The binder covers a surface of a DUF2969 domain-containing protein from Lactobacillaceae where strands, a helix and neighboring loops present both nonpolar and charged side chains. It is an antibody Fv, and residues are numbered sequentially along each chain. All structures and binding effects here are computed rather than measured, so they may be mistaken.

Target sequence: MSKKDKSISVTLNETKVNDQTVTEVLIGKQIIGQVIQNGDRYEAEMMSDNQPFAHSKSFDESLQEVLSAYHLHKG

Starting design: VH: EVQLVQSGAEVKKPGESLKISCKGSGYTSINDWMGWVRQMPGKGLEWMGIILMGHNLIYYSPSFQGQVTISADKSITTAYLQWSSLKASDTAMYYCARSLKNRTKFYWGQGTLVTVSS VL: DIVMTQTPLSSPVTLGQPASISCRSSQSLLESTGDNRLSWLQQRPGQPPRLLIYDASNRFSGVPDRFSGSGAGTDFTLKISRVEAEDVGVYYCMQTLRLHSTFGGGTKVEIK

Folding the sequences together gives this model.
């Protein structure tokens, strides 16, 4: 009973692609979206879109955009 | 007033497991960050990782990835730090730190001293 | 991997005299919000860290006004205008621009 109730981990993985910091948001092993740092600004992308859907002035705002978008598509 | 209460000091032997806790006062919000900081004897502070409790979203600092497990129970506003097999080099003070939003203003727990020796 | 470098390592100060602590980051801590993601912490002997200054220059609630923070980008300063006995301890700068937050090495303030 308690073993089946373990929550699914949501983790962040930070990496660099072409000298840009990219933060991947994962549920289990599935990447659901990412935050790309572009100078002092940030871009949110969902895994399926390959294009930014939001631009933000802070990392925390950009992360919120990814999480909000995930909750809207959850279903 | 934000308050953090950590579990008590621990004396362990190498190879033993350990789970320590940090309970925050008040509510858990969607933006509630709780993190863990290590201070080795006579040394400075180092972030181990941080959890966004409302989303159970966990970040590990690179040198701690795979060395510890961070988790939370948001229903009781509690974060955990866990080792499956302690080493003598894990002897340190462990602080939790909480930010109610944006990782801007951190409140600090009283610390949990972990001593690992034969 | 933002490296935070503090100077000096030790600052012995006569009571009532000023102290000044420098922190330099390997990358700019400024975001487009206009905020520099830099905090100053105090750790008194045998005590946990305590927040003094957030966003480079904002004094946290309950912190005496003899503490002030300044700077931007990569260069930051914490000043204590008149050091009191209770100010003995180690002071750390900390960046929170990245999820991989990092601390400076600390500056020990002590009474000589």
């Amino acid at each position: 009973m308690s073993k089946k109730d373990k929550s699914i981990s949501v983790t962040l993985n930070e990496t660099k692609v072409n000298d840009q910091t990219v933060t991947e948001v994962l549920i289990g092993k599935q990447i659901i979206g990412q935050v790309i740092q572009n100078g002092d600004r940030y871009e949110a992308e969902m895994m399926s879109d390959n294009q930014p859907f939001a631009h933000s002035k802070s990392f925390d705002e950009s992360l919120q955009e990814v999480l909000s978008a995930y909750h809207l598509h959850k279903g | 007033e934000v308050q953090l209460v950590q579990s008590g000091a621990e004396v362990k032997k190498p190879g033993e497991s350990l789970k320590i806790s940090c309970k925050g006062s008040g509510y858990t919000s969607i933006n509630d960050w709780m993190g863990w900081v290590r201070q080795m004897p006579g040394k400075g502070l180092e972030w181990m990782g941080i959890i966004l409790m409302g989303h159970n979203l966990i970040y590990y600092s690179p040198s701690f990835q795979g060395q510890v497990t961070i988790s939370a129970d948001k229903s009781i506003t509690t974060a955990y730090l866990q080792w499956s097999s302690l080493k003598a080099s894990d002897t340190a003070m462990y602080y939790c730190a909480r930010s109610l939003k944006n990782r801007t203003k951190f409140y600090w727990g009283q610390g949990t001293l972990v001593t690992v020796s034969s | 991997d933002i490296v935070m470098t503090q100077t000096p390592l030790s600052s012995p100060v006569t009571l009532g005299q000023p102290a000044s602590i420098s922190c330099r980051s390997s990358q700019s801590l400024l975001e487009s919000t206009g905020d520099n993601r830099l905090s100053w912490l105090q750790q008194r002997p045998g005590q946990p860290p305590r927040l003094l200054i957030y966003d480079a220059s904002n004094r946290f609630s309950g912190v005496p006004d003899r503490f002030s923070g300044s700077g931007a980008g990569t260069d930051f300063t914490l000043k204590i205008s008149r050091v009191e006995a209770e100010d003995v301890g180690v002071y750390y700068c900390m960046q929170t621009l990245r999820l991989h937050s990092t601390f400076g090495g600390g500056t020990k303030v002590e009474i000589k």

Each trial makes a substitution in the template, the best design so far, and is compared with it.

## Trial 1: heavy-chain H55Y

Problem: What happens when tyrosine replaces this CDR-H2 histidine?

Solution: H55Y is predicted to weaken binding, so the template stays. The histidine rests against target L67. Tyrosine is larger and may fit poorly in this template, but the variant cannot be placed reliably, leaving the cause uncertain.

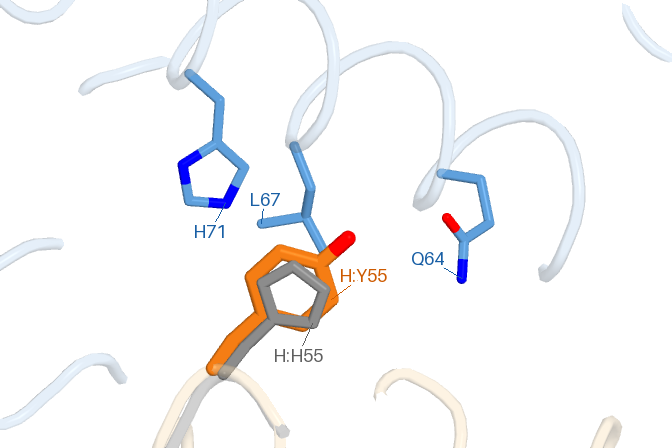
Heavy-chain H55Y is overlaid on the template's pose near target Q64, L67 and H71, with the old side chain gray, the new one orange and target residues blue. Here and below, any dashes link polar atoms that lie close in one sampled model; a bond that most other predictions lack is treated as absent in the text.

## Trial 2: heavy-chain L57I

Problem: How does isoleucine compare with its isomer leucine in CDR-H2?

Solution: L57I is expected to hurt and is dropped. Leucine meets a nonpolar patch formed by target V10, L12 and L63. Isoleucine branches closer to the backbone and could crowd that patch, though its contacts are unresolved.

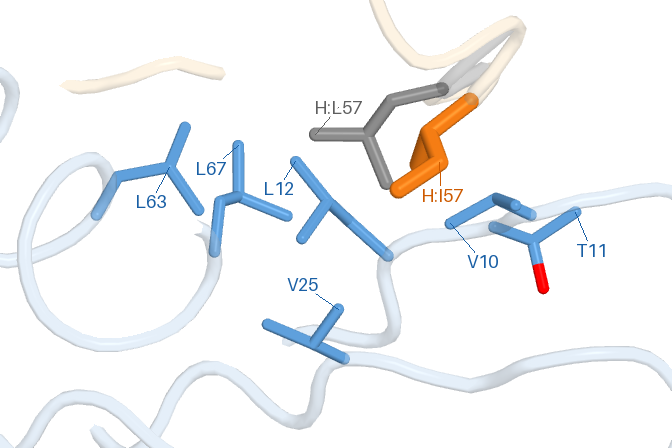
Heavy-chain L57I is overlaid on the template's pose beside target V10, L12 and L63.

## Trial 3: light-chain L99F

Problem: What does an aromatic ring do at this CDR-L3 position?

Solution: L99F is predicted to diminish binding, and leucine remains. It lies against target L12 and F59, where phenylalanine may be too bulky. No dependable model of the complex is available to check this.

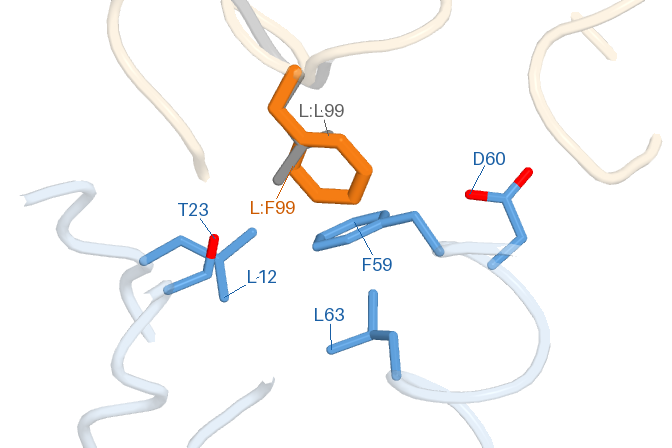
Light-chain L99F is superimposed on the template's pose near target L12, F59 and L63.

## Trial 4: heavy-chain N102G

Problem: What follows from removing this CDR-H3 side chain?

Solution: N102G is predicted to boost binding and enters the template. Asparagine and glycine both only graze target D60, so direct contacts do not explain the gain. Glycine permits backbone angles that other residues disfavor, which might ease the loop beside heavy-chain R103, a salt-bridge partner of target D60.

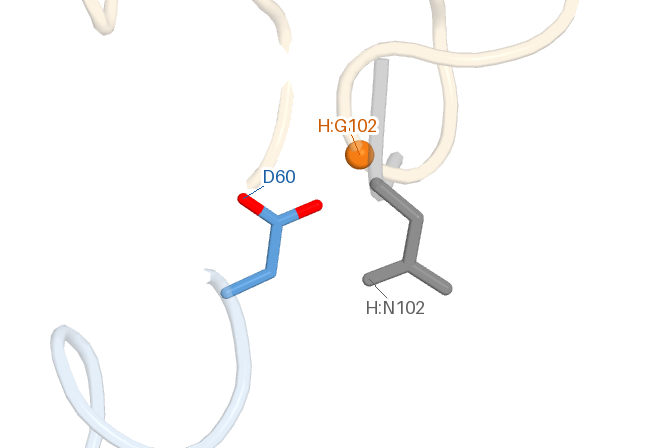
Heavy-chain N102G is shown beside target D60.

## Trial 5: light-chain E31D

Problem: How does a shorter side chain with the same charge fare in CDR-L1?

Solution: The E31D variant is expected to be a much weaker binder and is set aside. Glutamate lies against target Y42 and S58, hydrogen-bonding to Y42 and the backbone of target F59. Aspartate is one carbon shorter and may not reach both partners, although its placement is uncertain.

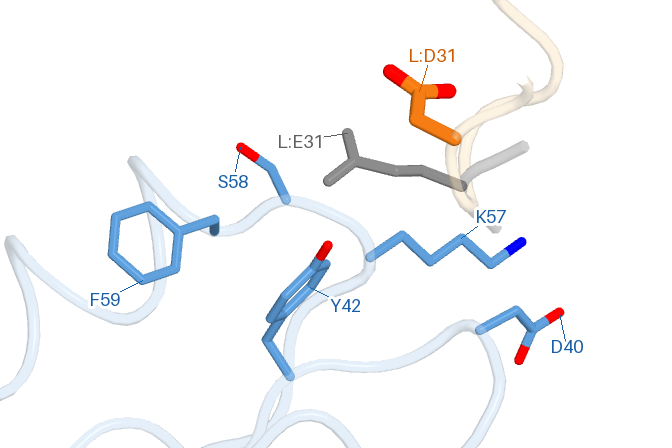
Light-chain E31D appears with target Y42, S58 and F59.

## Trial 6: heavy-chain W33F

Problem: What comes of exchanging one aromatic residue for another in CDR-H1?

Solution: W33F is predicted to weaken binding sharply, so tryptophan stays. Its double ring contacts L63 on the target helix. Phenylalanine plausibly covers too little of that surface, but the variant yields no trustworthy arrangement to inspect.

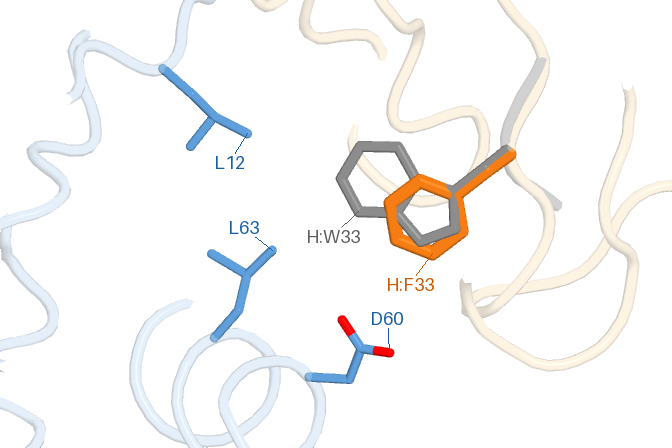
Heavy-chain W33F is overlaid on the template's pose near target L12, D60 and L63.

## Trial 7: heavy-chain L57F

Problem: How does a larger nonpolar residue affect this CDR-H2 site?

Solution: L57F is expected to hurt badly and is not kept. In the current template, leucine touches target V10, L12 and L67. The ring's position is unclear, but a shortage of room would account for the loss despite its suitably nonpolar chemistry.

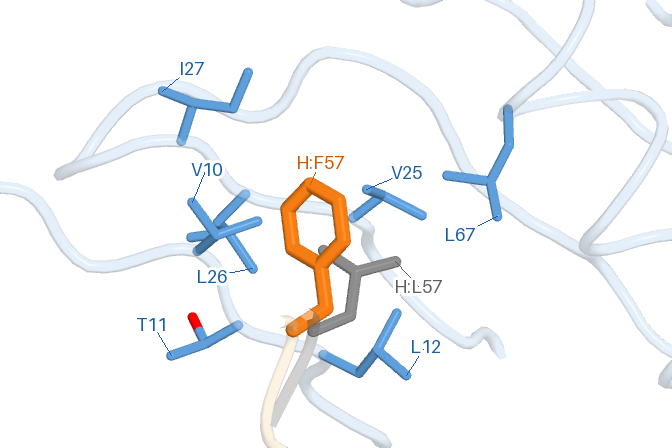
Heavy-chain L57F is superimposed on the template's pose beside target V10, L12 and L67.

## Trial 8: light-chain T33R

Problem: What is the effect of a long, positive side chain here in CDR-L1?

Solution: T33R is predicted to diminish binding greatly, leaving the template unchanged. Threonine sits against target K57. Arginine would bring bulk and a like charge near that lysine, and either could be responsible, since the variant has no reliable bound model.

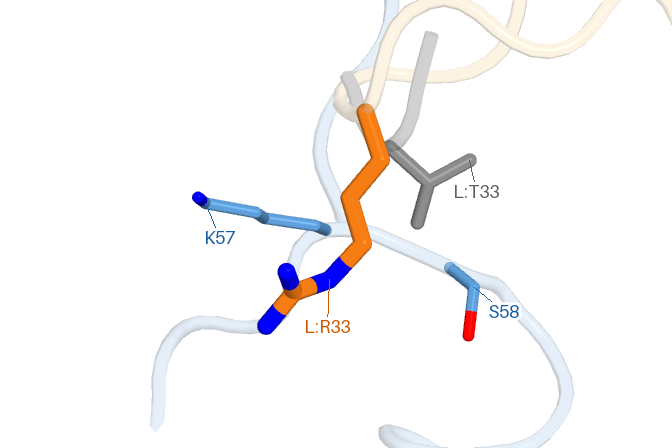
Light-chain T33R is overlaid on the template's pose next to target K57 and S58.

## Trial 9: light-chain S32G

Problem: What happens when this CDR-L1 serine becomes glycine?

Solution: S32G is predicted to strengthen binding and joins heavy-chain N102G in the template. Serine touches target D40 and K57, forms backbone-to-backbone hydrogen bonds with both, and makes further hydrogen bonds to D40. Glycine keeps only the bonds between backbones. This suggests that a comfortable backbone fit is worth more here than the serine side chain's contacts.

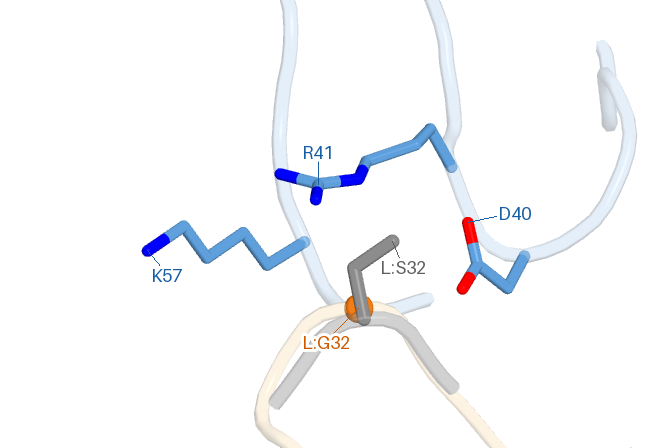
Light-chain S32G is shown with target D40, R41 and K57.

## Trial 10: heavy-chain L57A

Problem: How does trimming this CDR-H2 leucine to a methyl group change the design?

Solution: The L57A variant is expected to be a much stronger binder and becomes the template. Leucine contacts target V10, T11, L12, L63 and L67, whereas alanine reaches only V10 and L12. Hydrogen bonds appear elsewhere, however. The heavy-chain I30 backbone and heavy-chain H55 engage target Q64, and heavy-chain N56 pairs backbones with target V10, as it does in the starting design. A small residue probably lets the surrounding loops settle onto the target, which also fits the losses with isoleucine and phenylalanine.

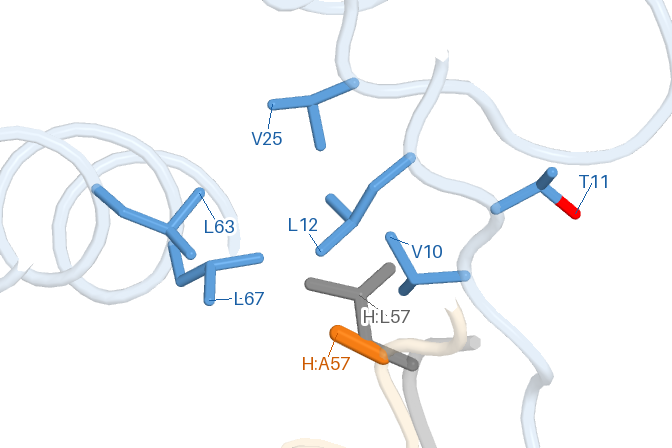
Heavy-chain L57A appears among target V10, L12, L63 and L67.

## Trial 11: light-chain R98N

Problem: What does a short, neutral amide do in place of this CDR-L3 arginine?

Solution: R98N is predicted to leave binding about the same, and the template keeps arginine. That residue touches target E14 and T21 and hydrogen-bonds to T21, but also lies near the positive target K16. Asparagine contacts only E14. The lost contacts and the relief from repulsion may cancel.

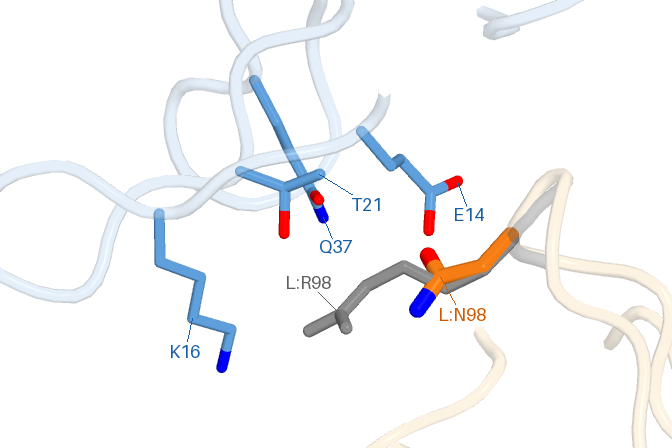
Light-chain R98N is shown near target E14, K16, T21 and Q37.

## Trial 12: heavy-chain L100E

Problem: How does the design respond to a negative charge at this CDR-H3 position?

Solution: L100E is expected neither to help nor to hurt appreciably and is not adopted. Neither residue makes a lasting contact with the target, which probably explains the tolerance. The hydrogen bond from the heavy-chain I30 backbone to target Q64 disappears without an evident net cost.

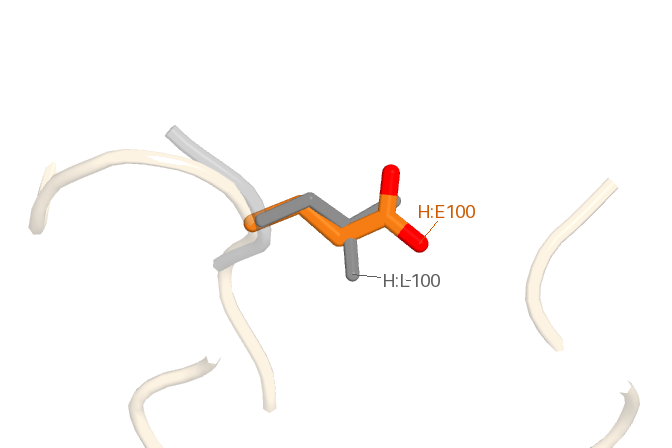
Heavy-chain L100E is shown with no target residue close enough to draw.

## Trial 13: light-chain E31Y

Problem: What results when tyrosine replaces this CDR-L1 glutamate?

Solution: E31Y is predicted to weaken binding, so glutamate stays. Tyrosine lies against target Y42 and F59 and keeps the hydrogen bond to the F59 backbone, but loses the one to Y42. Light-chain G32 also loses its backbone bonds to target D40 and K57, as does heavy-chain R103 to target D60. New contacts elsewhere with target E14 and D60 apparently fail to compensate. The ring may displace a loop that glutamate's length and shape hold in position.

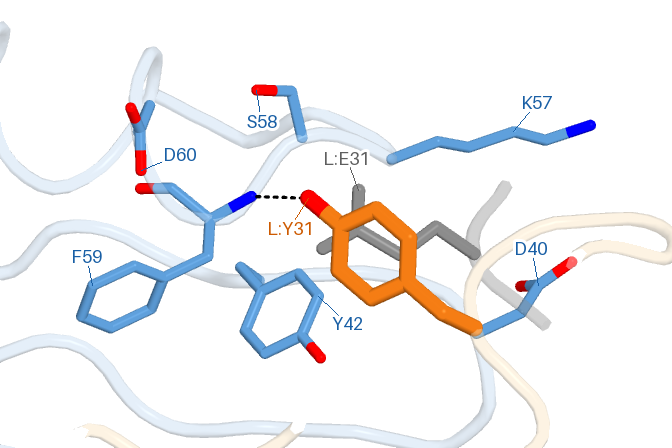
Light-chain E31Y appears with target D40, Y42, K57 and F59.

## Trial 14: heavy-chain W33K

Problem: How does lysine compare with tryptophan in CDR-H1?

Solution: W33K is expected to hurt severely and is discarded. Lysine forms a salt bridge with target D60 but gives up tryptophan's contact with target L63, and heavy-chain I30 loses its bond to target Q64. Light-chain L99 now reaches target L63, and light-chain R98 gains a salt bridge with target E14. Together with W33F, this suggests that the broad ring supplies packing that neither ion pairs nor a smaller ring can replace.

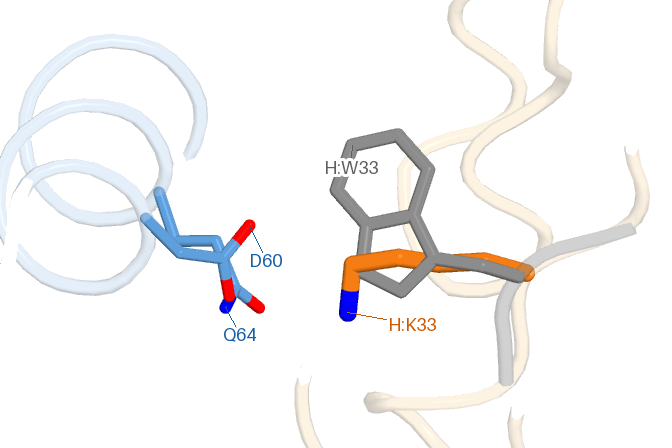
Heavy-chain W33K is shown near target D60 and Q64, with the template overlaid on the variant's pose.

## Trial 15: light-chain L99F

Problem: What does this CDR-L3 phenylalanine do in the current template?

Solution: Here L99F is predicted to diminish binding greatly, and leucine is retained. Both residues touch target L12 and F59. Phenylalanine adds target T23 and L63 but loses a backbone hydrogen bond to target E14. Although some packing is gained elsewhere, light-chain E31 loses its bond to target Y42, and light-chain G32 its bonds to target D40 and K57. The extra bulk seems to shift CDR-L1 away from its hydrogen-bond partners.

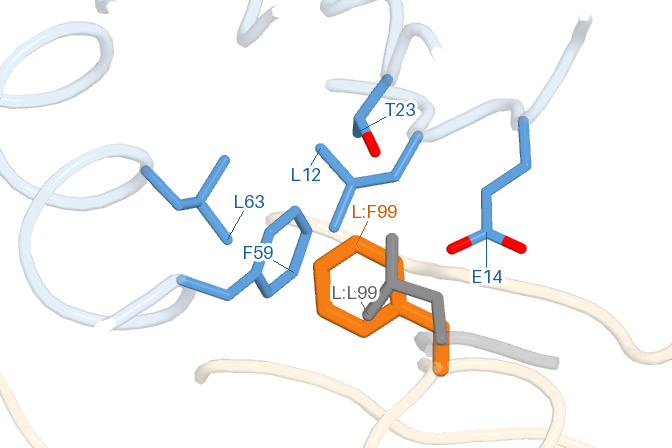
Light-chain L99F is shown among target L12, E14, T23, F59 and L63.

## Trial 16: heavy-chain G102R

Problem: What happens when this CDR-H3 glycine becomes arginine?

Solution: The G102R variant is expected to be a weaker binder, so glycine remains. Arginine merely brushes target S58 and D60, forming no salt bridge. Hydrogen bonds from heavy-chain I30, N31 and H55 to target Q64 give way to packing by N31 and a backbone bond from heavy-chain K101. As with asparagine, a side chain here may restrict the loop while offering little contact.

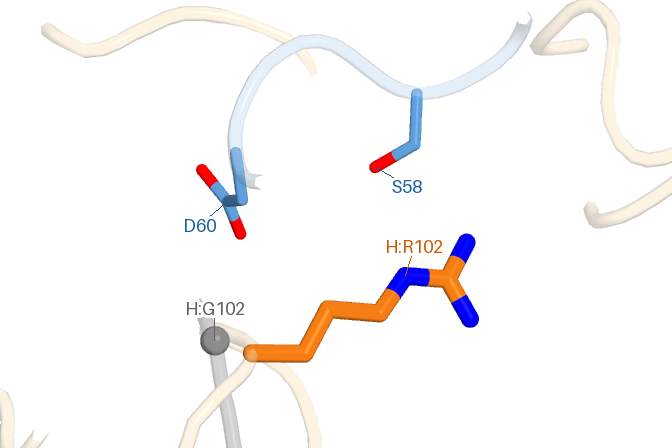
Heavy-chain G102R appears beside target S58 and D60.

## Trial 17: heavy-chain H55Y

Problem: How does this CDR-H2 tyrosine fare in the current template?

Solution: H55Y is now predicted to make little difference to binding and is not carried forward. Histidine hydrogen-bonds to target Q64 and H71 and touches target L67. Tyrosine instead lies along target L67, S68 and H71, perhaps an even trade of polar bonds for packing. The contrast with trial 1 suggests that its effect depends on the rest of the binder.

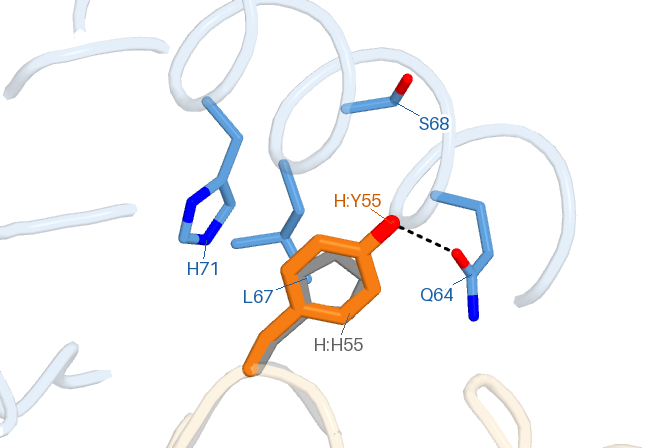
Heavy-chain H55Y is shown with target Q64, L67, S68 and H71.

## Trial 18: heavy-chain Y59F

Problem: What follows from removing the hydroxyl of this CDR-H2 tyrosine?

Solution: The Y59F variant is expected to be a comparable binder, and the template stands. Both rings rest on target L12, implying that the hydroxyl adds little. Heavy-chain A57 gains a contact with target L67 without clear benefit.

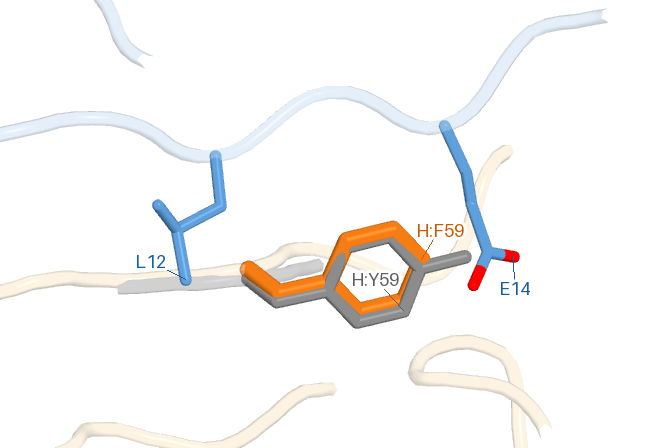
Heavy-chain Y59F appears next to target L12 and E14.

## What this target wants

The best design carries heavy-chain L57A/N102G and light-chain S32G, and is expected to be a much stronger binder than the starting design.

Final design: VH: EVQLVQSGAEVKKPGESLKISCKGSGYTSINDWMGWVRQMPGKGLEWMGIILMGHNAIYYSPSFQGQVTISADKSITTAYLQWSSLKASDTAMYYCARSLKGRTKFYWGQGTLVTVSS VL: DIVMTQTPLSSPVTLGQPASISCRSSQSLLEGTGDNRLSWLQQRPGQPPRLLIYDASNRFSGVPDRFSGSGAGTDFTLKISRVEAEDVGVYYCMQTLRLHSTFGGGTKVEIK

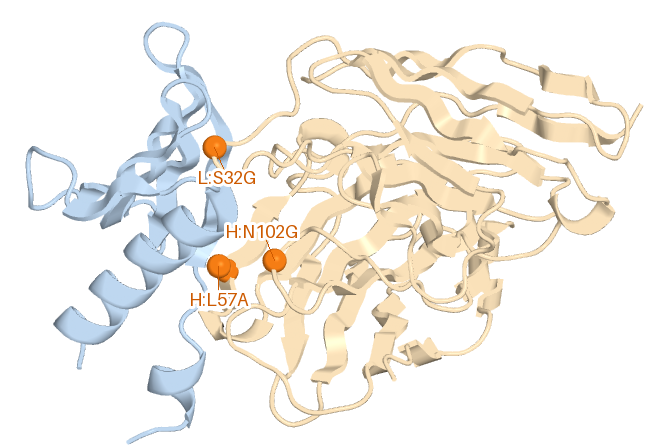
The final complex is shown with the target pale blue, the binder pale orange and the side chains that differ from the start as orange spheres.

Along the target's strand, the predictions favor backbone pairing of heavy-chain N56 and I58 with target V10, and of I58 with target L12. A small alanine suits heavy-chain position 57 between them, while either tyrosine or phenylalanine serves at heavy-chain 59. On the helix, they favor heavy-chain W33 against target L63 and glycine at heavy-chain 102, beside the salt bridge from heavy-chain R103 to target D60. Heavy-chain I30, N31 and H55 add hydrogen bonds to target Q64, though tyrosine is tolerated at 55 in the final template.

The favored light-chain residues are glutamate at 31 to reach target Y42 and the F59 backbone, glycine at 32 against target D40 and K57, threonine over arginine at 33, and leucine at 99 against target L12 and F59. Light-chain 98 and heavy-chain 100 each tolerate the one substitution tried.

The predictions disfavor bulk at heavy-chain 57 and light-chain 99, a long positive side chain beside target K57, and even conservative replacements of heavy-chain W33 or light-chain E31. Across this surface, they tend to favor side chains that let neighboring loops keep their hydrogen bonds over those that simply touch more of the target.